# RsiV and a nanobody: side-chain changes across a mixed loop-and-strand surface

## The surface and the starting design

The binder covers a patch of the anti-sigma-V factor RsiV from Bacillales where loops meet the edges of strands and helices. The binder is a nanobody, a single antibody domain that makes contact mainly through three loops, CDR1, CDR2 and CDR3. Poses and effects alike are computed, not measured: each effect comes from comparing how a structure prediction model rates the interfaces. Residues are numbered sequentially along each chain.

Target, RsiV: MKVSFPLPVQTIRFQAEGVRVYAPAVSGLTDSNVQNKINQTIEMQTKTLMNEQGYPKQASNLEMTGSYEIKTNQRAVLSLCLRNYAYIQGHAHGLTIIRSLTANTATGRFYLLHELFKPGSEYVTKISELIRIQIKERELPLLEPFAGIWPDQEFYISDKALVIYFQAYEITPYYVGLPMFPIPVYTLHNLIEEKSPLGAMLAE

Starting nanobody: QVQLVESGGGLVQAGGSLRLSCAASGFTIRYAYLAWYRQAPGKEREWVAAITGYSGRTKYADSVKGRFTISRDNAKNTVYLQMNSLKPEDTAVYYCYVSSEDEYWGQGTQVTVSA

Predicted structure:
């Protein structure tokens, strides 16, 4: 039986007093072990993010709202963002954190940024150069000189773009939010590992 | 009201070490961008090191990388700068910087490295 894309997505809720967090679960895969691996990984990452933002340790003075967005669900690639907002009583504002996950749904493998590129490729240098151009063109205020990306910088895949992003306060002031830098996959084609999820986006 | 109180500066011989502290009040450092800057006489204030409140990732200026370590203690609401292998060119007033909704600066602490 052939797998049909996009895969069906169900919403899973994690609830407690002052806490409402939604996460995705996929269905429609023929290999139930792969499907379970994907869903268990998403659940683990959701709970880790909640813990990092104060649940349950600070539950008595915490408001938390979590949501998700599917960025790619095609060509056996699942790329998604978990968006989690937490407010601790007495602060002027809450803080939103985005954690993204990218998987090959045929294997259940999740990928770090470096795994999208050929071993030994200069992807860090190339991507950092492209981001510097966007910083200048968009006149983004920086908290510090931009030193480039980490080798496993946070990313997601949206259609034909690799989107590199930074958390609030990581390179820009709070009012900028979470800066995102879409990079068309074709600008990276020579560096991309063809069997990776990013390689899947090179096809017409 | 945000307050930043630096301490730990002083006079040290080249090759020595100092640890700077910046105690913060009025917010939790967990969600803030925290940095150290320095300013040598007759020079512009320069960025030295930073730690982000969410991930705890650290970043360093090339001139101090491998010698300086920024860290934080969320329970004490304090950020630190461990400065090892100090050189005379590290002589400066060191400032604690916080970016949250607003920008805040400490009053600075003098570090003097003698030959």
């Amino acid at each position: 039986m052939k797998v049909s894309f996009p895969l069906p997505v169900q919403t899973i809720r994690f609830q407690a007093e002052g806490v409402r967090v939604y996460a995705p679960a996929v269905s429609g895969l023929t290999d139930s072990n792969v499907q379970n691996k994907i869903n268990q990984t998403i659940e683990m990452q959701t709970k880790t993010l909640m813990n990092e933002q104060g649940y349950p340790k600070q539950a008595s003075n915490l408001e938390m709202t979590g949501s998700y967005e599917i960025k790619t669900n095609q060509r056996a690639v699942l790329s998604l963002c978990l968006r989690n907002y937490a407010y601790i009583q007495g602060h002027a504002h809450g803080l939103t954190i985005i954690r993204s996950l990218t998987a090959n749904t045929a294997t259940g493998r999740f990928y770090l940024l470096h795994e999208l590129f050929k071993p030994g490729s200069e992807y860090v240098t190339k991507i950092s150069e492209l981001i510097r151009i966007q910083i200048k063109e968009r006149e983004l205020p920086l908290l510090e000189p931009f030193a480039g990306i980490w080798p496993d910088q946070e990313f997601y895949i949206s259609d034909k773009a690799l989107v590199i992003y930074f958390q609030a306060y990581e390179i820009t002031p709070y009012y900028v939010g979470l800066p995102m830098f879409p990079i068309p996959v074709y600008t990276l084609h020579n560096l991309i590992e063809e069997k990776s999820p990013l390689g899947a986006m090179l096809a017409e | 009201q945000v307050q930043l109180v630096e301490s730990g500066g002083g006079l040290v011989q080249a090759g020595g070490s100092l640890r700077l502290s910046c105690a913060a009040s009025g917010f939790t450092i967990r969600y803030a961008y925290l940095a150290w800057y320095r300013q040598a006489p007759g020079k512009e204030r320069e960025w030295v090191a930073a730690i982000t409140g969410y991930s705890g990732r650290t970043k360093y200026a090339d001139s101090v990388k491998g010698r300086f370590t920024i860290s934080r203690d969320n329970a004490k609401n304090t950020v630190y700068l461990q400065m090892n292998s100090l050189k005379p060119e590290d002589t400066a007033v060191y400032y604690c910087y916080v970016s949250s909704e607003d920008e805040y600066w400490g009053q600075g602490t003098q570090v003097t490295v003698s030959a």

On the target, a loop of G90, H91, A92 and H93 runs into a strand carrying L95, I97 and R99. Around it lie the acids E52, E144 and E170, the greasy L143, and the aromatic W150, Y169 and Y174. The patch is therefore part oily, part charged. The starting design has no reliably predicted pose on it, so its contacts cannot be described.

## Round 1: Y54P

Y54 sits in CDR2 of the binder. What Y54P does, basically, is leave predicted binding as it was, so the starting design stays the best design so far. Proline removes an aromatic ring and a hydroxyl, but neither version is placed dependably against the target. The contacts therefore give no reason for the result.

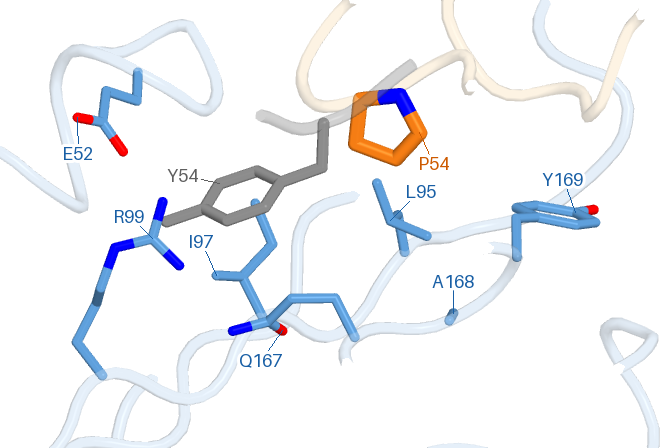
Close-up of Y54P with target residues E52, L95, I97, R99, Q167, A168 and Y169; the old side chain is gray, the new one orange and the target blue. In every panel, a dashed line is a polar contact in that particular model; the discussion ignores those that don't recur across predictions.

## Round 2: A32L/E101L

This round changes A32 in CDR1 and E101 in CDR3. In the model, A32L/E101L renders the binder far stickier toward the target than the starting design, and both changes are carried forward. A defined pose now appears: L32 lies against the target's H93 and Y169, and L101 against H93 and Y174. Oily leucines probably suit these ring-bearing residues better than a small alanine and a charged glutamate, though the pair is not separated.

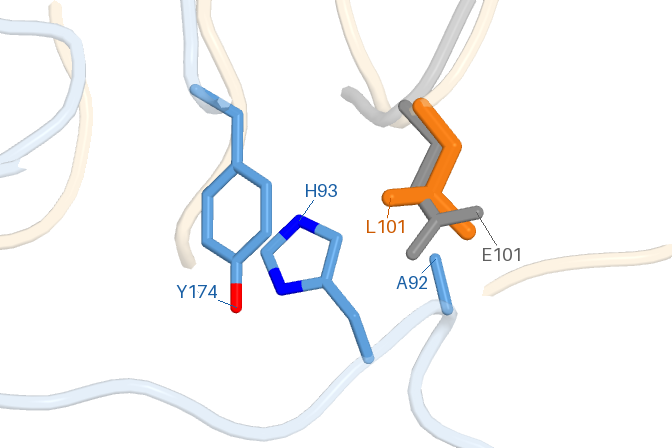
Close-up of E101L with target residues A92, H93 and Y174.

## Round 3: Y31Q/R57M

Y31 is in CDR1 and R57 in CDR2. Following Y31Q/R57M, the target is predicted to be bound about as well as by the best design so far, which is kept. Y31 bonds to the backbone of E52 and rests on H91 and L95; Q31 keeps those two neighbors and hydrogen-bonds to H91 instead. M57 still covers W150 but gives up R57's salt bridge with E170. T28's bond to the backbone of G90 and Y33's packing against E144 also go. The retained packing may be enough to offset these losses.

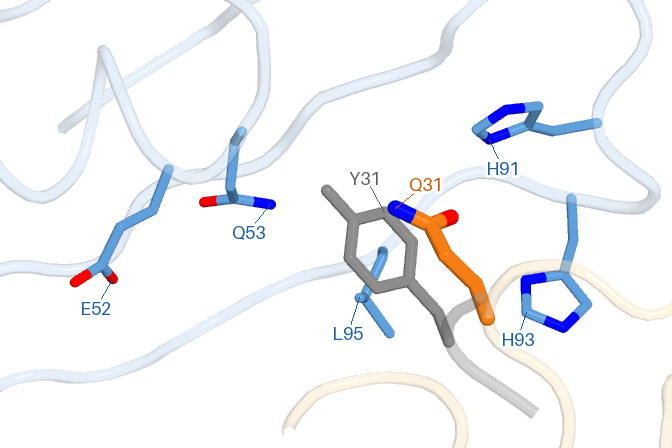
Close-up of Y31Q with target residues E52, Q53, H91, H93 and L95.

## Round 4: T28R/G53R

T28 belongs to CDR1 and G53 to CDR2. Predicted affinity class for T28R/G53R: compromised relative to the best design so far, which stands. T28 bonds to the backbone of G90 and packs against H91; R28 loses the bond but lies against both residues. G53 grazes Y169, while R53 grazes E52. Y54 loses its hydrogen bond to E52 and picks up Q167, and S99 now packs on Y169. One possible reason is that two positive charges are added without either forming a salt bridge.

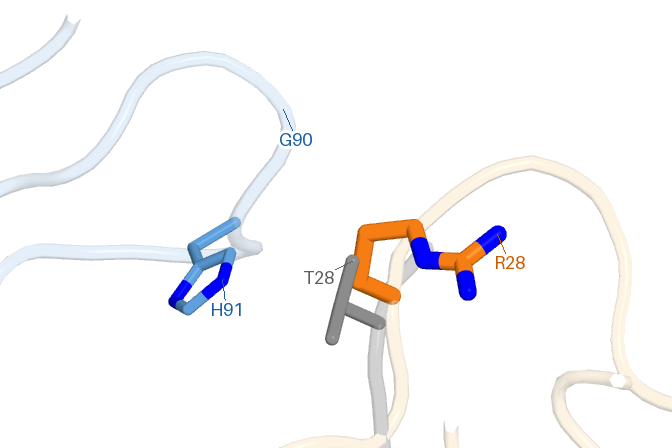
Close-up of T28R with target residues G90 and H91.

## Round 5: R30L

R30, in CDR1, makes only glancing contact with E52. R30L is predicted to weaken binding by a large margin, and the best design so far is unchanged. L30 drops that contact and packs against H91. Elsewhere S55 gains a hydrogen bond to E170, while T28 loses its bond to the backbone of G90. More packing does not mean a better prediction here, and the contacts do not explain so large a drop.

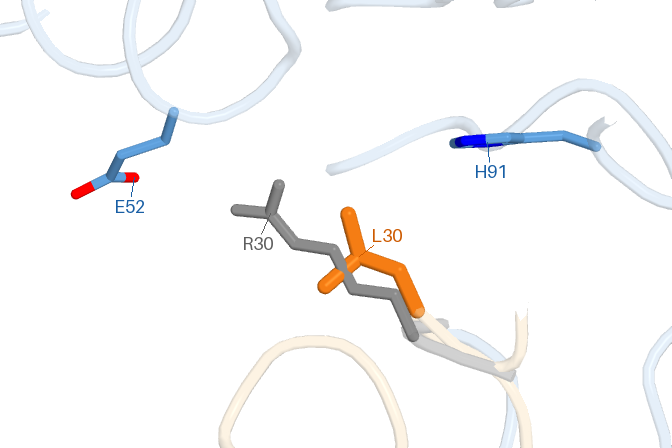
Close-up of R30L with target residues E52 and H91.

## Round 6: Y33K/L101F

Y33 in CDR1 packs against L143, E144 and Y169 and hydrogen-bonds to E144; L101 in CDR3 packs against H93 and Y174. The predicted affinity flag for Y33K/L101F reads down, far below the best design so far, which is retained. The variant has no dependable pose, so the new contacts of K33 and F101 are unknown. Replacing an aromatic ring with a charged chain probably costs packing at position 33, but F101 may share the blame.

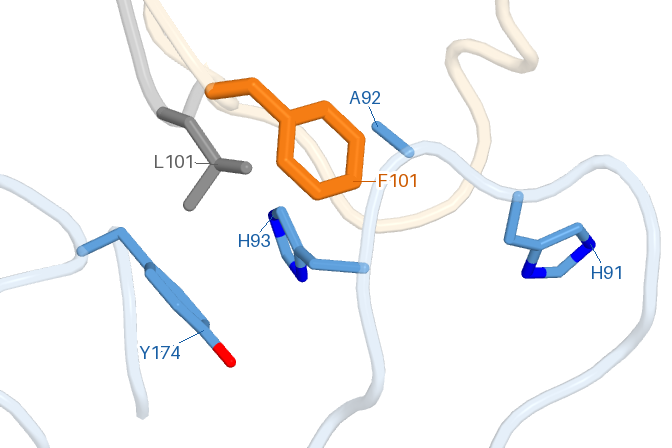
Close-up of L101F, with the variant laid onto the earlier design's pose, and target residues H91, A92, H93 and Y174.

## Round 7: R30Y

Position 30 is revisited with a tyrosine. What R30Y does, basically, is boost predicted binding over the best design so far, and Y30 is carried forward. Its own contacts remain slight, touching E52 and H91. Around it, Y31 packs on H93 and bonds to that residue's backbone, and T52 in CDR2 bonds to the backbone of Y169. The benefit may therefore be largely indirect, through neighboring residues.

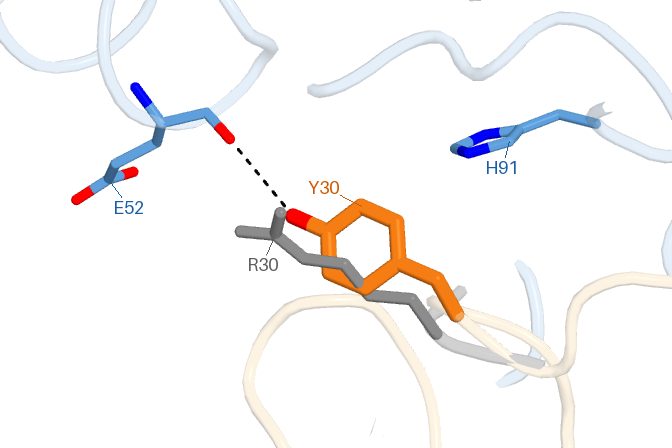
Close-up of R30Y with target residues E52 and H91.

## Round 8: Y54S

In the current pose, Y54 hydrogen-bonds to E52 and R99 and packs against E52 and I97. In the model, Y54S renders the binder no more or less sticky toward the target than the best design so far, which is kept. S54 only brushes L95 and I97. The smaller side chain gives up several contacts at no predicted cost, so these contacts seem to add little here.

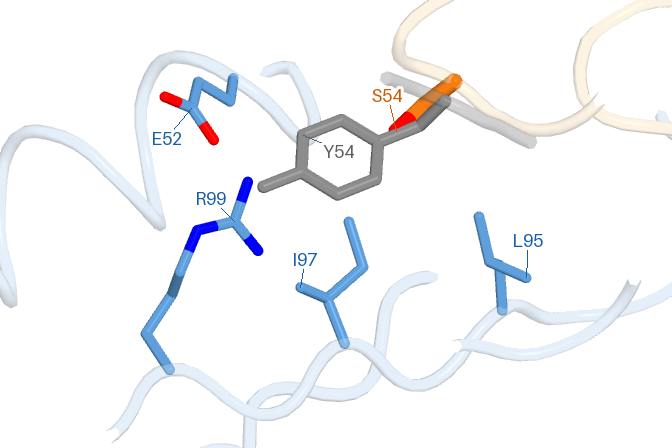
Close-up of Y54S with target residues E52, L95, I97 and R99.

## Round 9: Y30N/S100Y

This round pairs Y30 in CDR1 with S100 in CDR3. Following Y30N/S100Y, the target is predicted to be bound far worse than by the best design so far, which remains in place. N30 loses the light contacts with E52 and H91. S100 touches A92, H93, Y169 and Y174 lightly, whereas Y100 packs on A92 and H93. A bulky ring may fit poorly where a small serine sat, but the two changes are not separated.

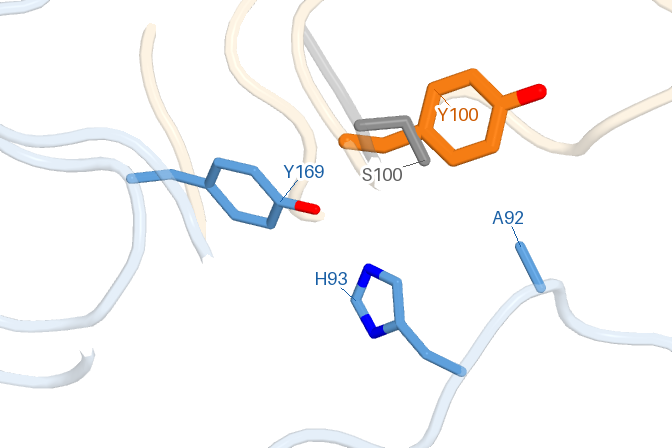
Close-up of S100Y with target residues A92, H93 and Y169.

## Round 10: Y31N

Y31 packs on H91, H93 and L95 and bonds to the backbone of H93. Predicted affinity class for Y31N: unaltered, so the best design so far keeps its tyrosine. N31 retains only L95. Y37 gains a bond to the backbone of L143 and the S99 backbone gains one to Y169, while T52 loses its bond to the backbone of Y169. These gains may balance the losses.

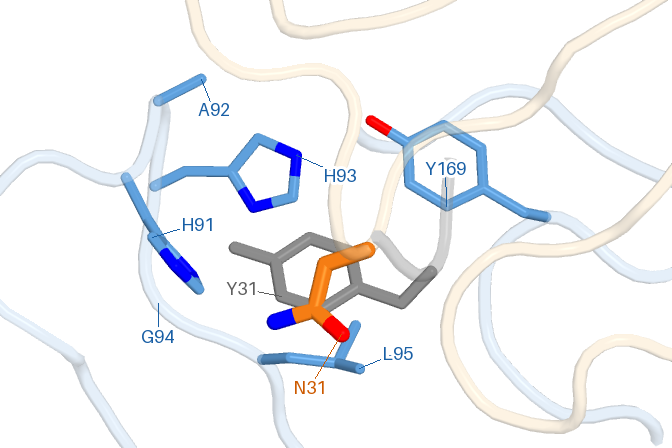
Close-up of Y31N with target residues H91, A92, H93, G94, L95 and Y169.

## Round 11: Y31E/Y54E/S99K

Here charges enter CDR1, CDR2 and CDR3 together. Y31E/Y54E/S99K is predicted to weaken binding greatly against the best design so far, which is unchanged. E31 keeps L95 but loses H91 and H93. E54 gains a salt bridge with R99 and packs on I97 and Q167, yet loses E52. K99 packs on L143, which S99 only grazes along with Y169, and T52 loses its backbone bond to Y169. Added acids near E52 may repel it, though no single change can be blamed.

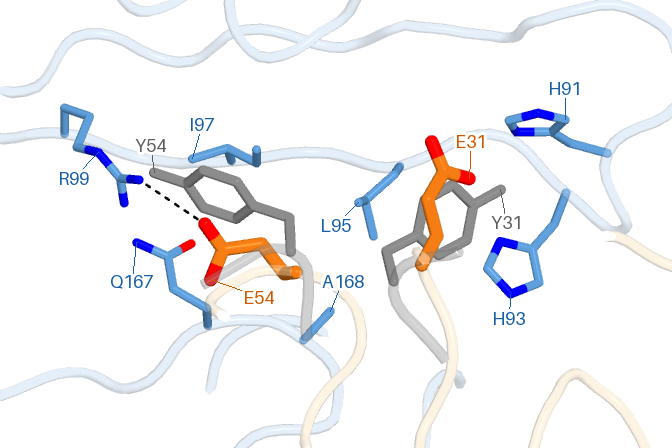
Close-up of Y31E and Y54E with target residues H91, H93, L95, I97, R99, Q167 and A168.

## Round 12: Y54S/S55T

Both positions lie in CDR2. The predicted affinity flag for Y54S/S55T reads flat, and the best design so far stays. S54 trades Y54's contacts with E52, I97 and R99 for packing on L95 and a bond to the backbone of A168. S55 grazes E170, whereas T55 packs on Q167; T52 also packs on Y169. Small polar side chains appear to be tolerated here.

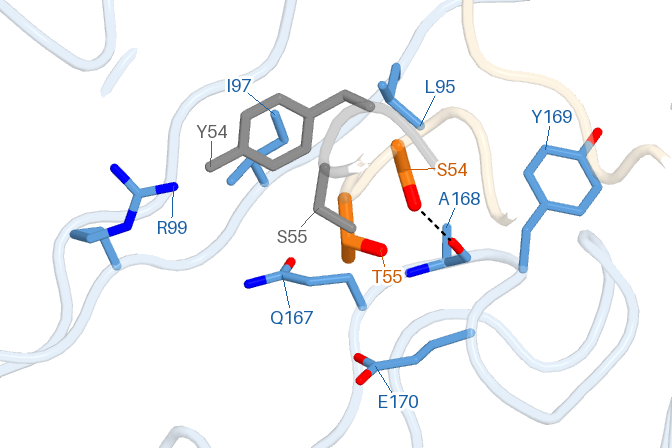
Close-up of Y54S and S55T with target residues L95, I97, R99, Q167, A168, Y169 and E170.

## Round 13: Y33F/T58E/Y97F

These changes fall in CDR1, CDR2 and CDR3. What Y33F/T58E/Y97F does, basically, is reduce predicted binding below the best design so far, which is kept. F33 still packs on L143, E144 and Y169 but lacks the hydroxyl that bonded to E144. E58 and F97 lose light contacts with W150 and L143, and T52 loses its backbone bond to Y169. The missing E144 bond is a plausible contributor, not an isolated cause.

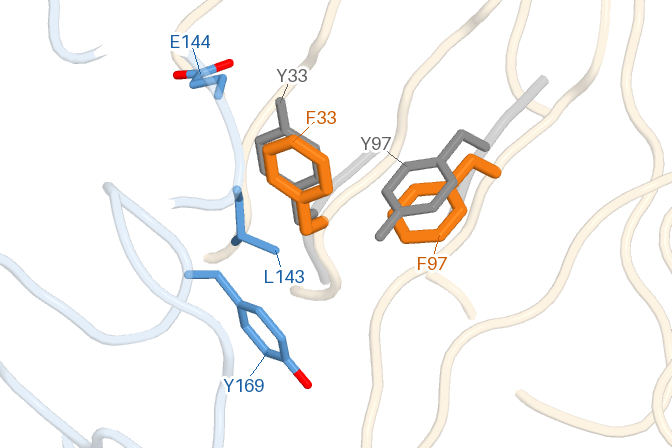
Close-up of Y33F and Y97F with target residues L143, E144 and Y169.

## Round 14: Y31Q/S100R

Y31Q returns, now with a change in CDR3. In the model, Y31Q/S100R renders the binder far less sticky toward the target than the best design so far, which holds. Q31 keeps only L95. R100 has the same light contacts as S100, with A92, H93, Y169 and Y174. The S99 backbone gains a bond to Y169, and T52 loses its bond to that residue's backbone. A long, charged arginine may suit this spot poorly, but the pair leaves that unproven.

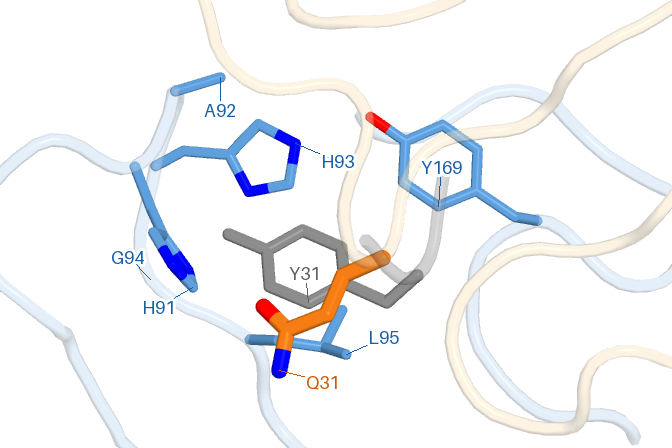
Close-up of Y31Q with target residues H91, A92, H93, G94, L95 and Y169.

## Round 15: S99A

S99 in CDR3 touches L143 and Y169 lightly. Following S99A, the target is predicted to be bound worse than by the best design so far, so serine stays. A99 keeps both light contacts; the only listed loss is T52's bond to the backbone of Y169. That same loss accompanies the neutral Y31N, so the contacts do not explain this result.

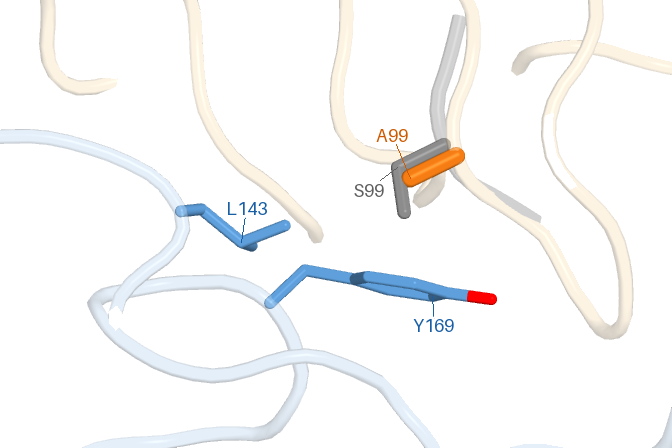
Close-up of S99A with target residues L143 and Y169.

## Round 16: T28N/Y30T/Y31N

All three changes lie in CDR1. Predicted affinity class for T28N/Y30T/Y31N: improved over the best design so far, and all three are carried forward. N28 keeps T28's packing on H91, T30 packs there where Y30 only grazed, and N31 holds L95 alone. L32 adds A92, T52 swaps its backbone bond for packing on Y169, and the S99 backbone bonds to Y169. Compact polar side chains may suit this stretch, but the gain belongs to the set.

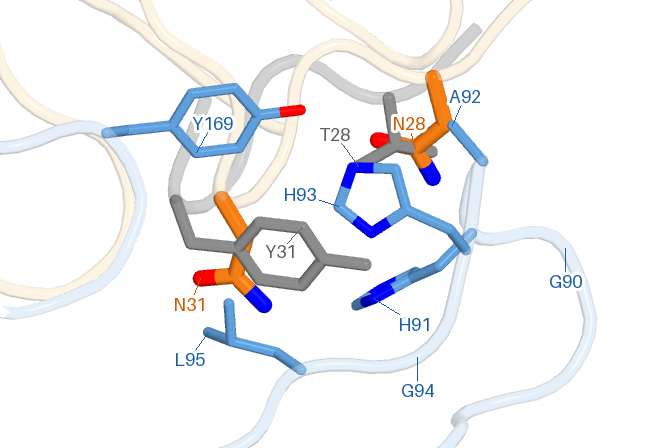
Close-up of Y31N and T28N with target residues G90, H91, A92, H93, G94, L95 and Y169.

## The best design overall

The design from round 16 is the best overall, with a predicted interface far better than the start's. It carries T28N, R30T, Y31N, A32L and E101L.

Best design: QVQLVESGGGLVQAGGSLRLSCAASGFNITNLYLAWYRQAPGKEREWVAAITGYSGRTKYADSVKGRFTISRDNAKNTVYLQMNSLKPEDTAVYYCYVSSLDEYWGQGTQVTVSA

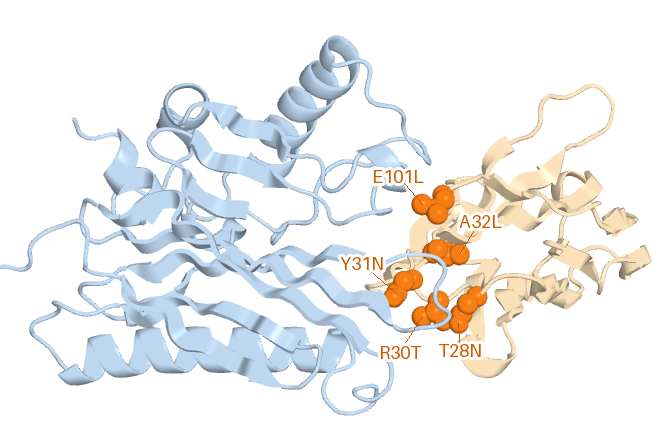
The whole final complex, with the target pale blue, the binder pale orange and the side chains that differ from the start as orange spheres.

## What this target wants from a binder

The predictions favor an oily center. Leucines at 32 and 101 cover A92, H93, Y169 and Y174, and they arrive with the largest gain, though always as a pair. Beside them, Y33 offers a ring for L143 and Y169 and a hydrogen bond to E144. Both sets of changes that alter it fare worse, but each includes other changes.

Around this center, charge and polarity matter. K59 pairs with E144 and R57 with E170, although losing R57's salt bridge alongside Y31Q costs nothing in the model. Positions 31 and 54 tolerate smaller polar side chains: Y31N and Y54S are each neutral alone. Position 30 is touchier. Tyrosine helps, threonine appears in the best set, and leucine is strongly disfavored, for reasons the contacts do not show.

In CDR3, the predictions favor keeping S99, since even alanine is worse there. They also suggest caution about large or charged residues at 100, where tyrosine and arginine appear only in much weaker combinations. More broadly, they advise against adding charge without a clear partner, and against judging a change by its contact gains alone.